# Minibinder mutations against a Fido domain-containing protein

The target is a Fido domain-containing protein from the Microgenomates group.

Target sequence: MKYLTPQNVIQIHFELVEETGGSQGLRDLGLLESAVMRSRQTFDGKDLYSTLILKSAALIHSLLLNHVFVDGNKRTATVAMIEVLILNGKKFKATNKEIVDFALWVENKKPKLEQIADWIKKHTK

Starting binder: MIYRKIISLFRKVKDKIEERYGKSVDEFEPDELEEAIEEVIDEEDDDNDEVLGLVLFLLFTPKKDF

All structures and binding outcomes here are computed predictions, not measurements.

## Contacts along the binder's helices

Does L56M+T61I damage binding relative to the starting binder, our first reference?

Result: It doesn't; predicted binding is stable, and the reference stays. The binder's Leu56 and Thr61 only graze target Asn96 and Val100. Met56 rests against Asn96 and Ile61 against target Arg75, but this closer packing brings no evident benefit.

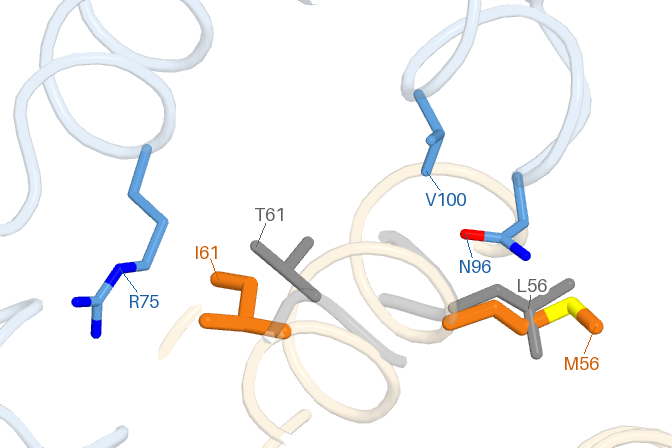
L56M+T61I near target Arg75, Asn96 and Val100, with old side chains gray, new ones orange and target residues blue. The close-ups each come from a single predicted structure, whose polar contacts are dashed; the text follows the consensus of the predictions, so the two can differ.

How would you characterise the binding outcome of F10Y+V51F?

Result: Improved predicted binding, so this design becomes the reference. Binder Tyr10 lies against target Glu19 and Thr20, as phenylalanine does. Binder Val51 hardly reaches target Phe92, whereas Phe51 packs against target Ile86. Either the added hydrophobic contact or a hydroxyl near polar residues could be responsible.

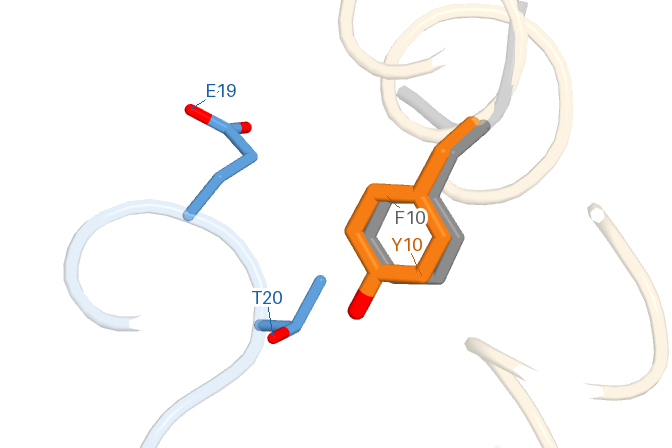
F10Y beside target Glu19 and Thr20.

## The binder's N-terminus and helix 1

Does the M1V design bind more tightly or more loosely than the reference?

Result: More loosely, by prediction, so it is dropped. Binder Met1 packs against target Asn8 and Glu83; Val1 offers only a backbone hydrogen bond to Glu83. Binder Lys63 also loses its hydrogen bond to the backbone of target Thr20. Valine may be too short to cover the patch.

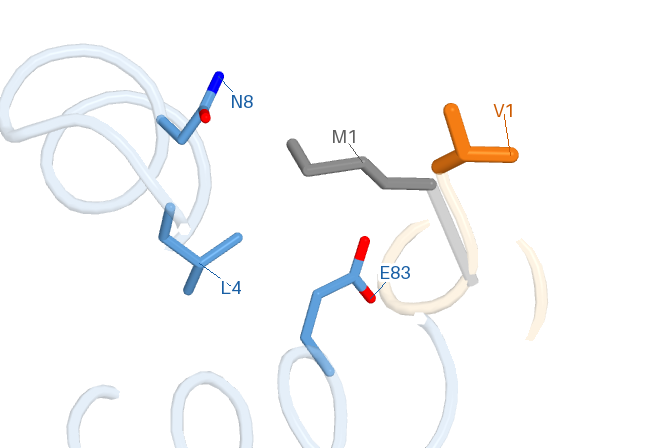
M1V beside target Leu4, Asn8 and Glu83.

What is your best estimate: does I2S+I7N strengthen, weaken or preserve binding?

Result: It weakens binding, by this computed estimate, and the reference stays. Binder Ser2 keeps the backbone hydrogen bond to target Glu83 and the contact with Ile86, but stops packing against Glu83. Binder Ile7 sits against target Glu15, Leu16 and Glu19, while Asn7 only brushes Glu15 and Leu16. Losing a hydrophobic partner for Leu16 is a plausible cause.

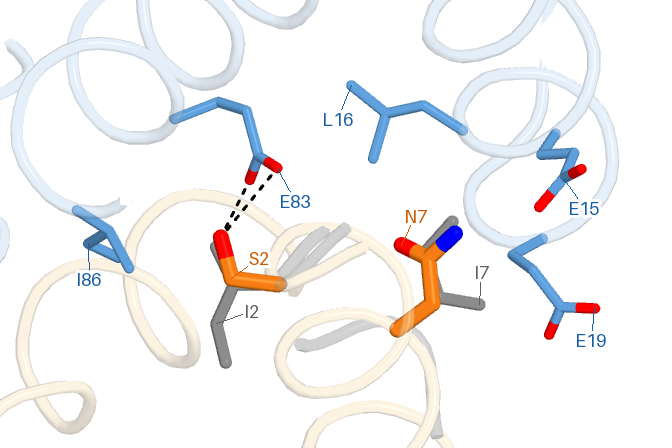
I2S+I7N with target Glu15, Leu16, Glu19, Glu83 and Ile86.

Which better describes Y3R: a stronger binder than the reference, or a weaker one?

Result: A weaker one, as modelled, and it is set aside. Binder Tyr3 packs against target Ile12 and Glu15, and hydrogen-bonds to Glu15 and, through its backbone, Glu83. Arg3 meets target Gln11 and Ile12 and forms salt bridges with both glutamates. However, binder Met1 trades its packing for a backbone bond to Glu83, and Ile2 loses its own. The charge pairs apparently fail to repay that disruption.

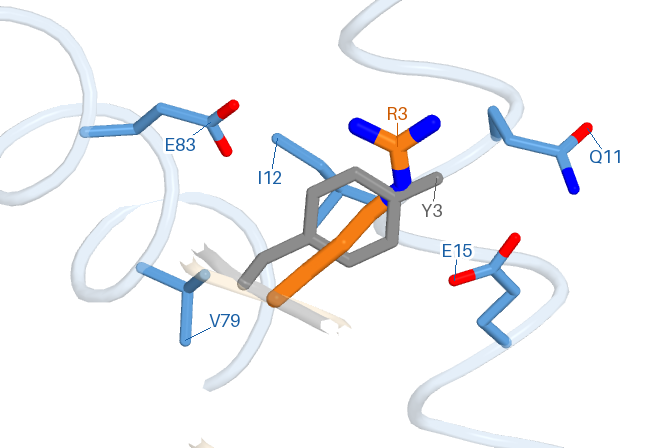
Y3R among target Gln11, Ile12, Glu15, Val79 and Glu83.

Does Y3L+G53N damage binding to the target?

Result: It doesn't; predicted binding holds steady, and the reference is unchanged. Binder Leu3 lacks tyrosine's hydrogen bonds but covers target Gln11, Ile12, Glu15 and Leu16. Where glycine makes little contact, binder Asn53 meets target Ala94 and Thr95 and hydrogen-bonds to the Ala94 backbone. Gains and losses may cancel.

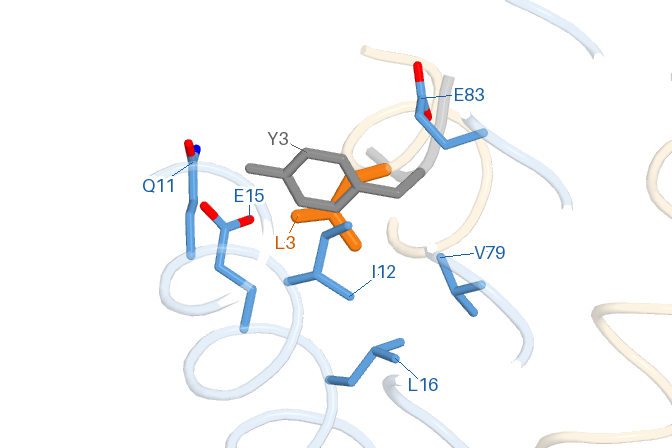
Y3L among target Gln11, Ile12, Glu15, Leu16 and Glu83.

What is the binding outcome of R11Y?

Result: Impaired binding is predicted, so the binder keeps Arg11 and its salt bridge with target Glu19. Tyr11 packs against Glu19 and hydrogen-bonds to its side chain and backbone. Elsewhere, binder Leu54 gains contact with target Val79, while binder Leu58 loses target Thr20. Neutral contacts seem a poor substitute for this charge pair.

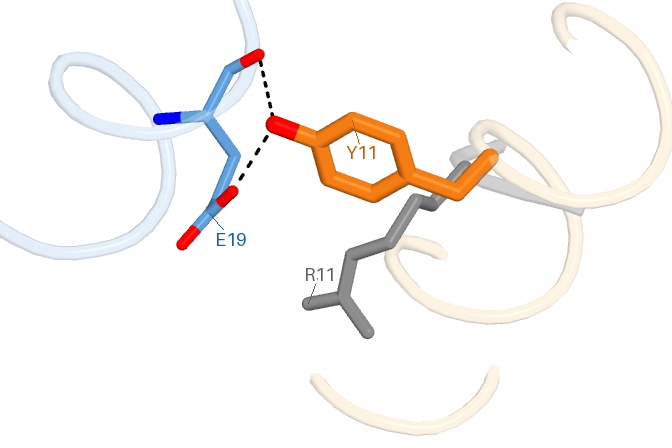
R11Y beside target Glu19.

## Helix 3 and the adjoining loop

Would you tell me whether L56K binds more tightly or more loosely than the reference?

Result: More tightly in the prediction, making this design the new reference. Binder Leu56 and Lys56 both rest against target Asn96, and binder Phe57 exchanges its backbone hydrogen bond to Asn96 for packing. Lysine may suit the polar surroundings better, but the contacts do not clearly explain the gain.

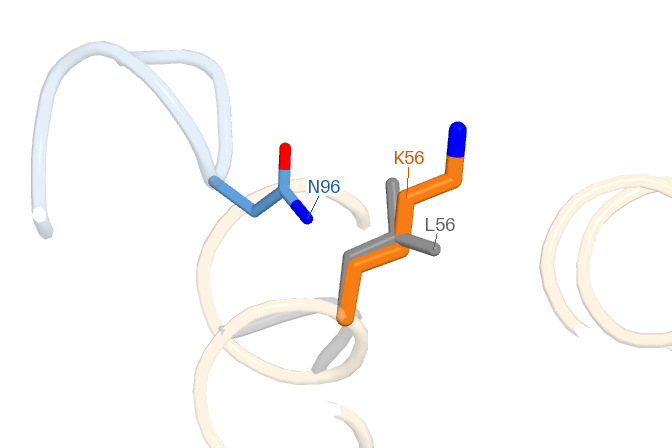
L56K beside target Asn96.

Would you estimate that L58I+T61D strengthens, weakens or preserves binding?

Result: It greatly weakens predicted binding and is discarded. Binder Leu58 touches target Leu16, Thr20 and Arg75, but Ile58 misses Leu16. Binder Asp61 loses threonine's faint contact with Arg75, and binder Lys63 lets go of target Gly21 and Arg75. Isoleucine's different branching or the loop's new negative charge could be at fault.

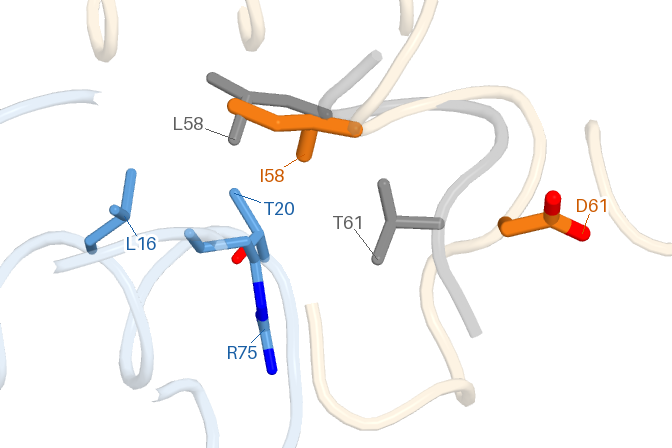
L58I+T61D with target Leu16, Thr20 and Arg75.

## Both ends of the binder

Is Y3S+D65N better described as a stronger binder than the reference, or a weaker one?

Result: A weaker one, by prediction, and the reference stands. Binder Ser3 touches target Ile12 and hydrogen-bonds to Glu83, but gives up tyrosine's hold on Glu15. Binder Asn65 keeps a backbone bond to target Lys74 and adds one to Asp71, while binder Lys63 leaves target Gly21. The missing ring is a likely cause, though it is not tested alone.

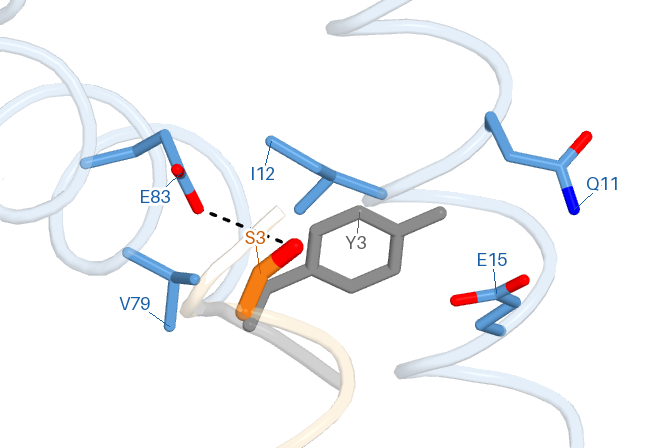
Y3S among target Gln11, Ile12, Glu15, Val79 and Glu83.

Is binding damaged by M1W+I2F?

Result: No; modelled binding is stable, and neither mutation is kept. Binder Trp1 retains methionine's contacts with target Asn8 and Glu83, exchanging Ile12 for Leu4 and Leu87. Binder Phe2 reproduces isoleucine's contacts with target Glu83 and Ile86. This patch appears to accommodate aromatic bulk without rewarding it.

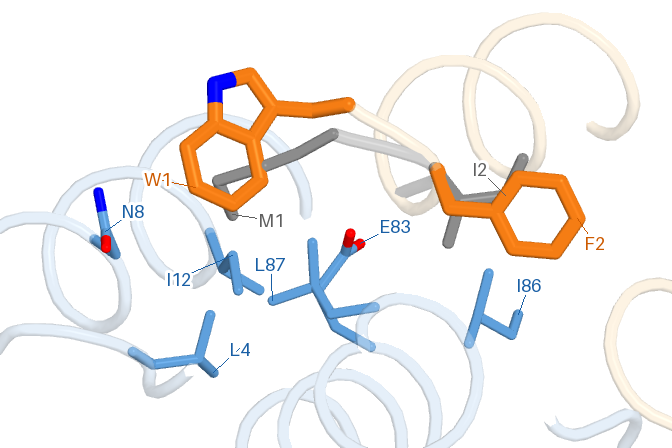
M1W+I2F with target Leu4, Asn8, Ile12, Glu83, Ile86 and Leu87.

How would you characterise binding after R4K+K63T?

Result: Essentially unchanged in the prediction, so the reference remains. Binder Lys4 preserves arginine's salt bridge with target Glu15. Binder Thr63, like lysine, lies against target Gly21 and bonds through its backbone to target Arg75, suggesting that position 63 needs no positive charge.

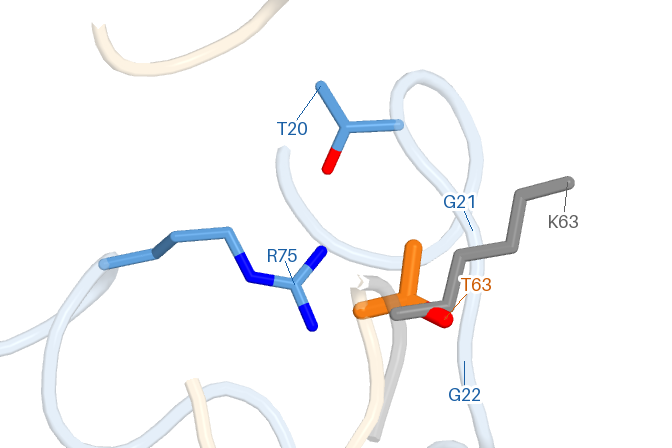
K63T near target Thr20, Gly21, Gly22 and Arg75.

Does I7Q+K63L bind more tightly or more loosely than the reference?

Result: Far more loosely, as computed, and it is dropped. Binder Gln7 only skims target Glu15 and Glu19, losing isoleucine's contact with Leu16. Binder Leu63 still meets target Gly21 but lacks the backbone bond to Arg75. Both losses may matter, and the first echoes the design with polar asparagine at position 7.

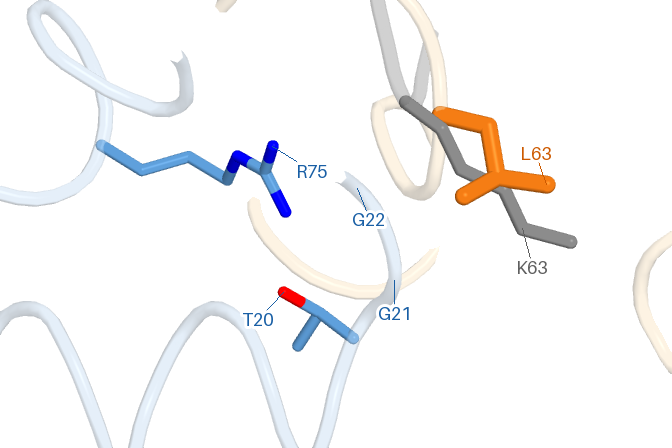
K63L near target Thr20, Gly21, Gly22 and Arg75.

## Where helices 1 and 3 meet the target

By your best estimate, does D49T+L58Q strengthen, weaken or preserve binding?

Result: It weakens predicted binding sharply, and the reference stays. Binder Thr49 loses aspartate's salt bridge with target Lys93. Binder Gln58 keeps target Thr20 and Arg75 but, like Ile58, misses Leu16. That shared loss suggests Leu16 is important, although the broken salt bridge may contribute.

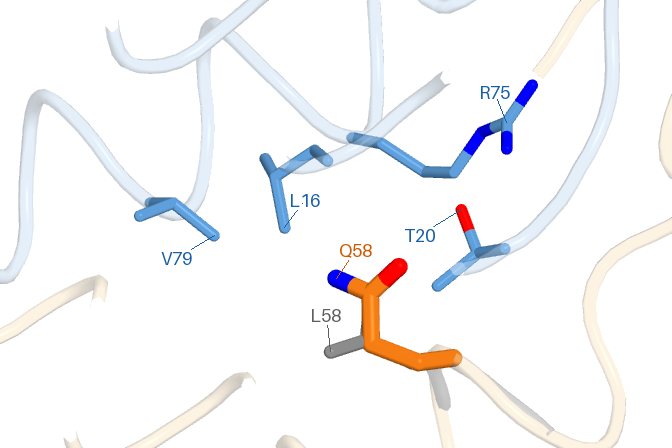
L58Q with target Leu16, Thr20, Arg75 and Val79.

Which describes I7L+L54V: a stronger binder than the reference, or a weaker one?

Result: A stronger one, by prediction, and it becomes the reference. Binder Leu7 keeps isoleucine's contacts with target Glu15, Leu16 and Glu19. Binder Val54 retains target Ile82 but releases Val79, which binder Tyr3 now reaches, and binder Phe66 loses target Leu104. The helices may fit better, though neither mutation can be credited alone.

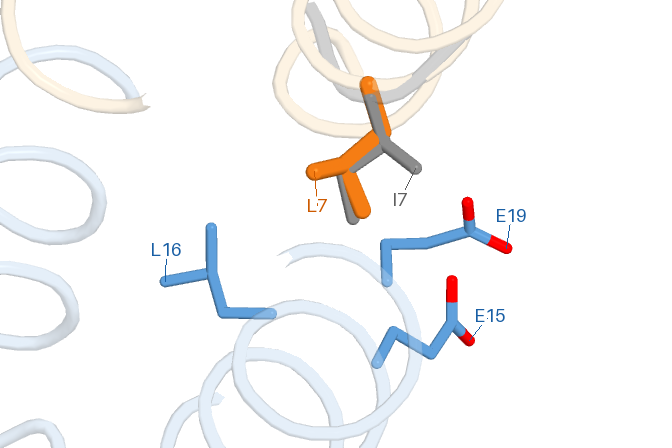
I7L beside target Glu15, Leu16 and Glu19.

Does I2A+K23M harm binding to the target?

Result: It doesn't; predicted binding is stable, and the reference is retained. Binder Ala2 keeps the backbone bond to target Glu83 and the contact with Ile86, so a large side chain seems unnecessary. Binder position 23 has no lasting target contact as either lysine or methionine.

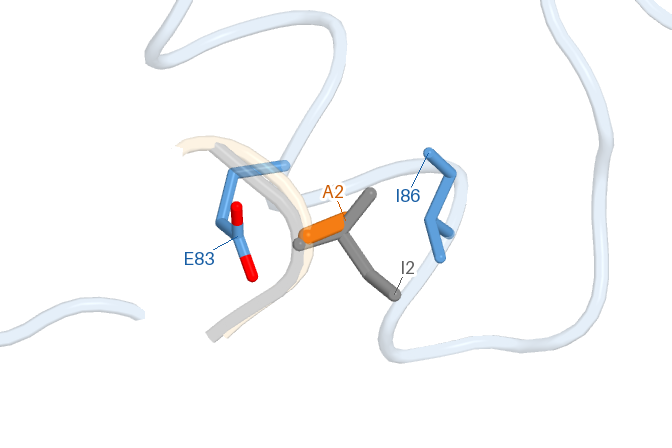
I2A beside target Glu83 and Ile86.

## The whole interface

The best design carries I7L+F10Y+V51F+L54V+L56K. It is predicted to bind far better than the starting binder, with a confidently modelled interface.

Final sequence: MIYRKILSLYRKVKDKIEERYGKSVDEFEPDELEEAIEEVIDEEDDDNDEFLGVVKFLLFTPKKDF

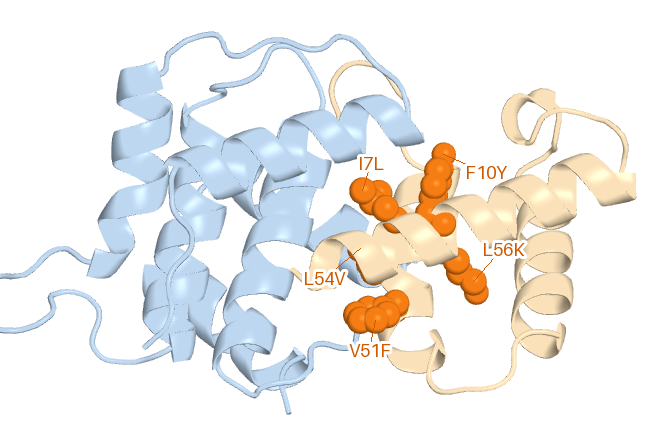
The final complex, with the target pale blue, the binder pale orange and side chains that differ from the start as orange spheres.

What does this target want from a binder?

The predictions favor hydrophobic cover for target Leu16, supplied by binder Leu7 and Leu58. They also favor a large uncharged residue such as Tyr3 against target Ile12, and a long or bulky one at binder position 1. Positive charges complement the acidic surface nearby: binder Arg11 pairs with target Glu19, and arginine or lysine at position 4 with target Glu15.

Binder Lys56 beside target Asn96 is favored on its own, while Tyr10 with Phe51, and Leu7 with Val54, are supported only as pairs. Binder Phe57 packs broadly around target Thr78, Ile99 and Val100, and the backbone of binder Phe66 hydrogen-bonds to target Gly72 through Arg75, though neither phenylalanine is tested by mutation.

The predictions argue against valine at binder position 1, arginine at 3 and tyrosine at 11. On the less direct evidence of paired mutations, they also disfavor serine at 3, polar residues at 7, and replacements of Leu58 that lose touch with target Leu16.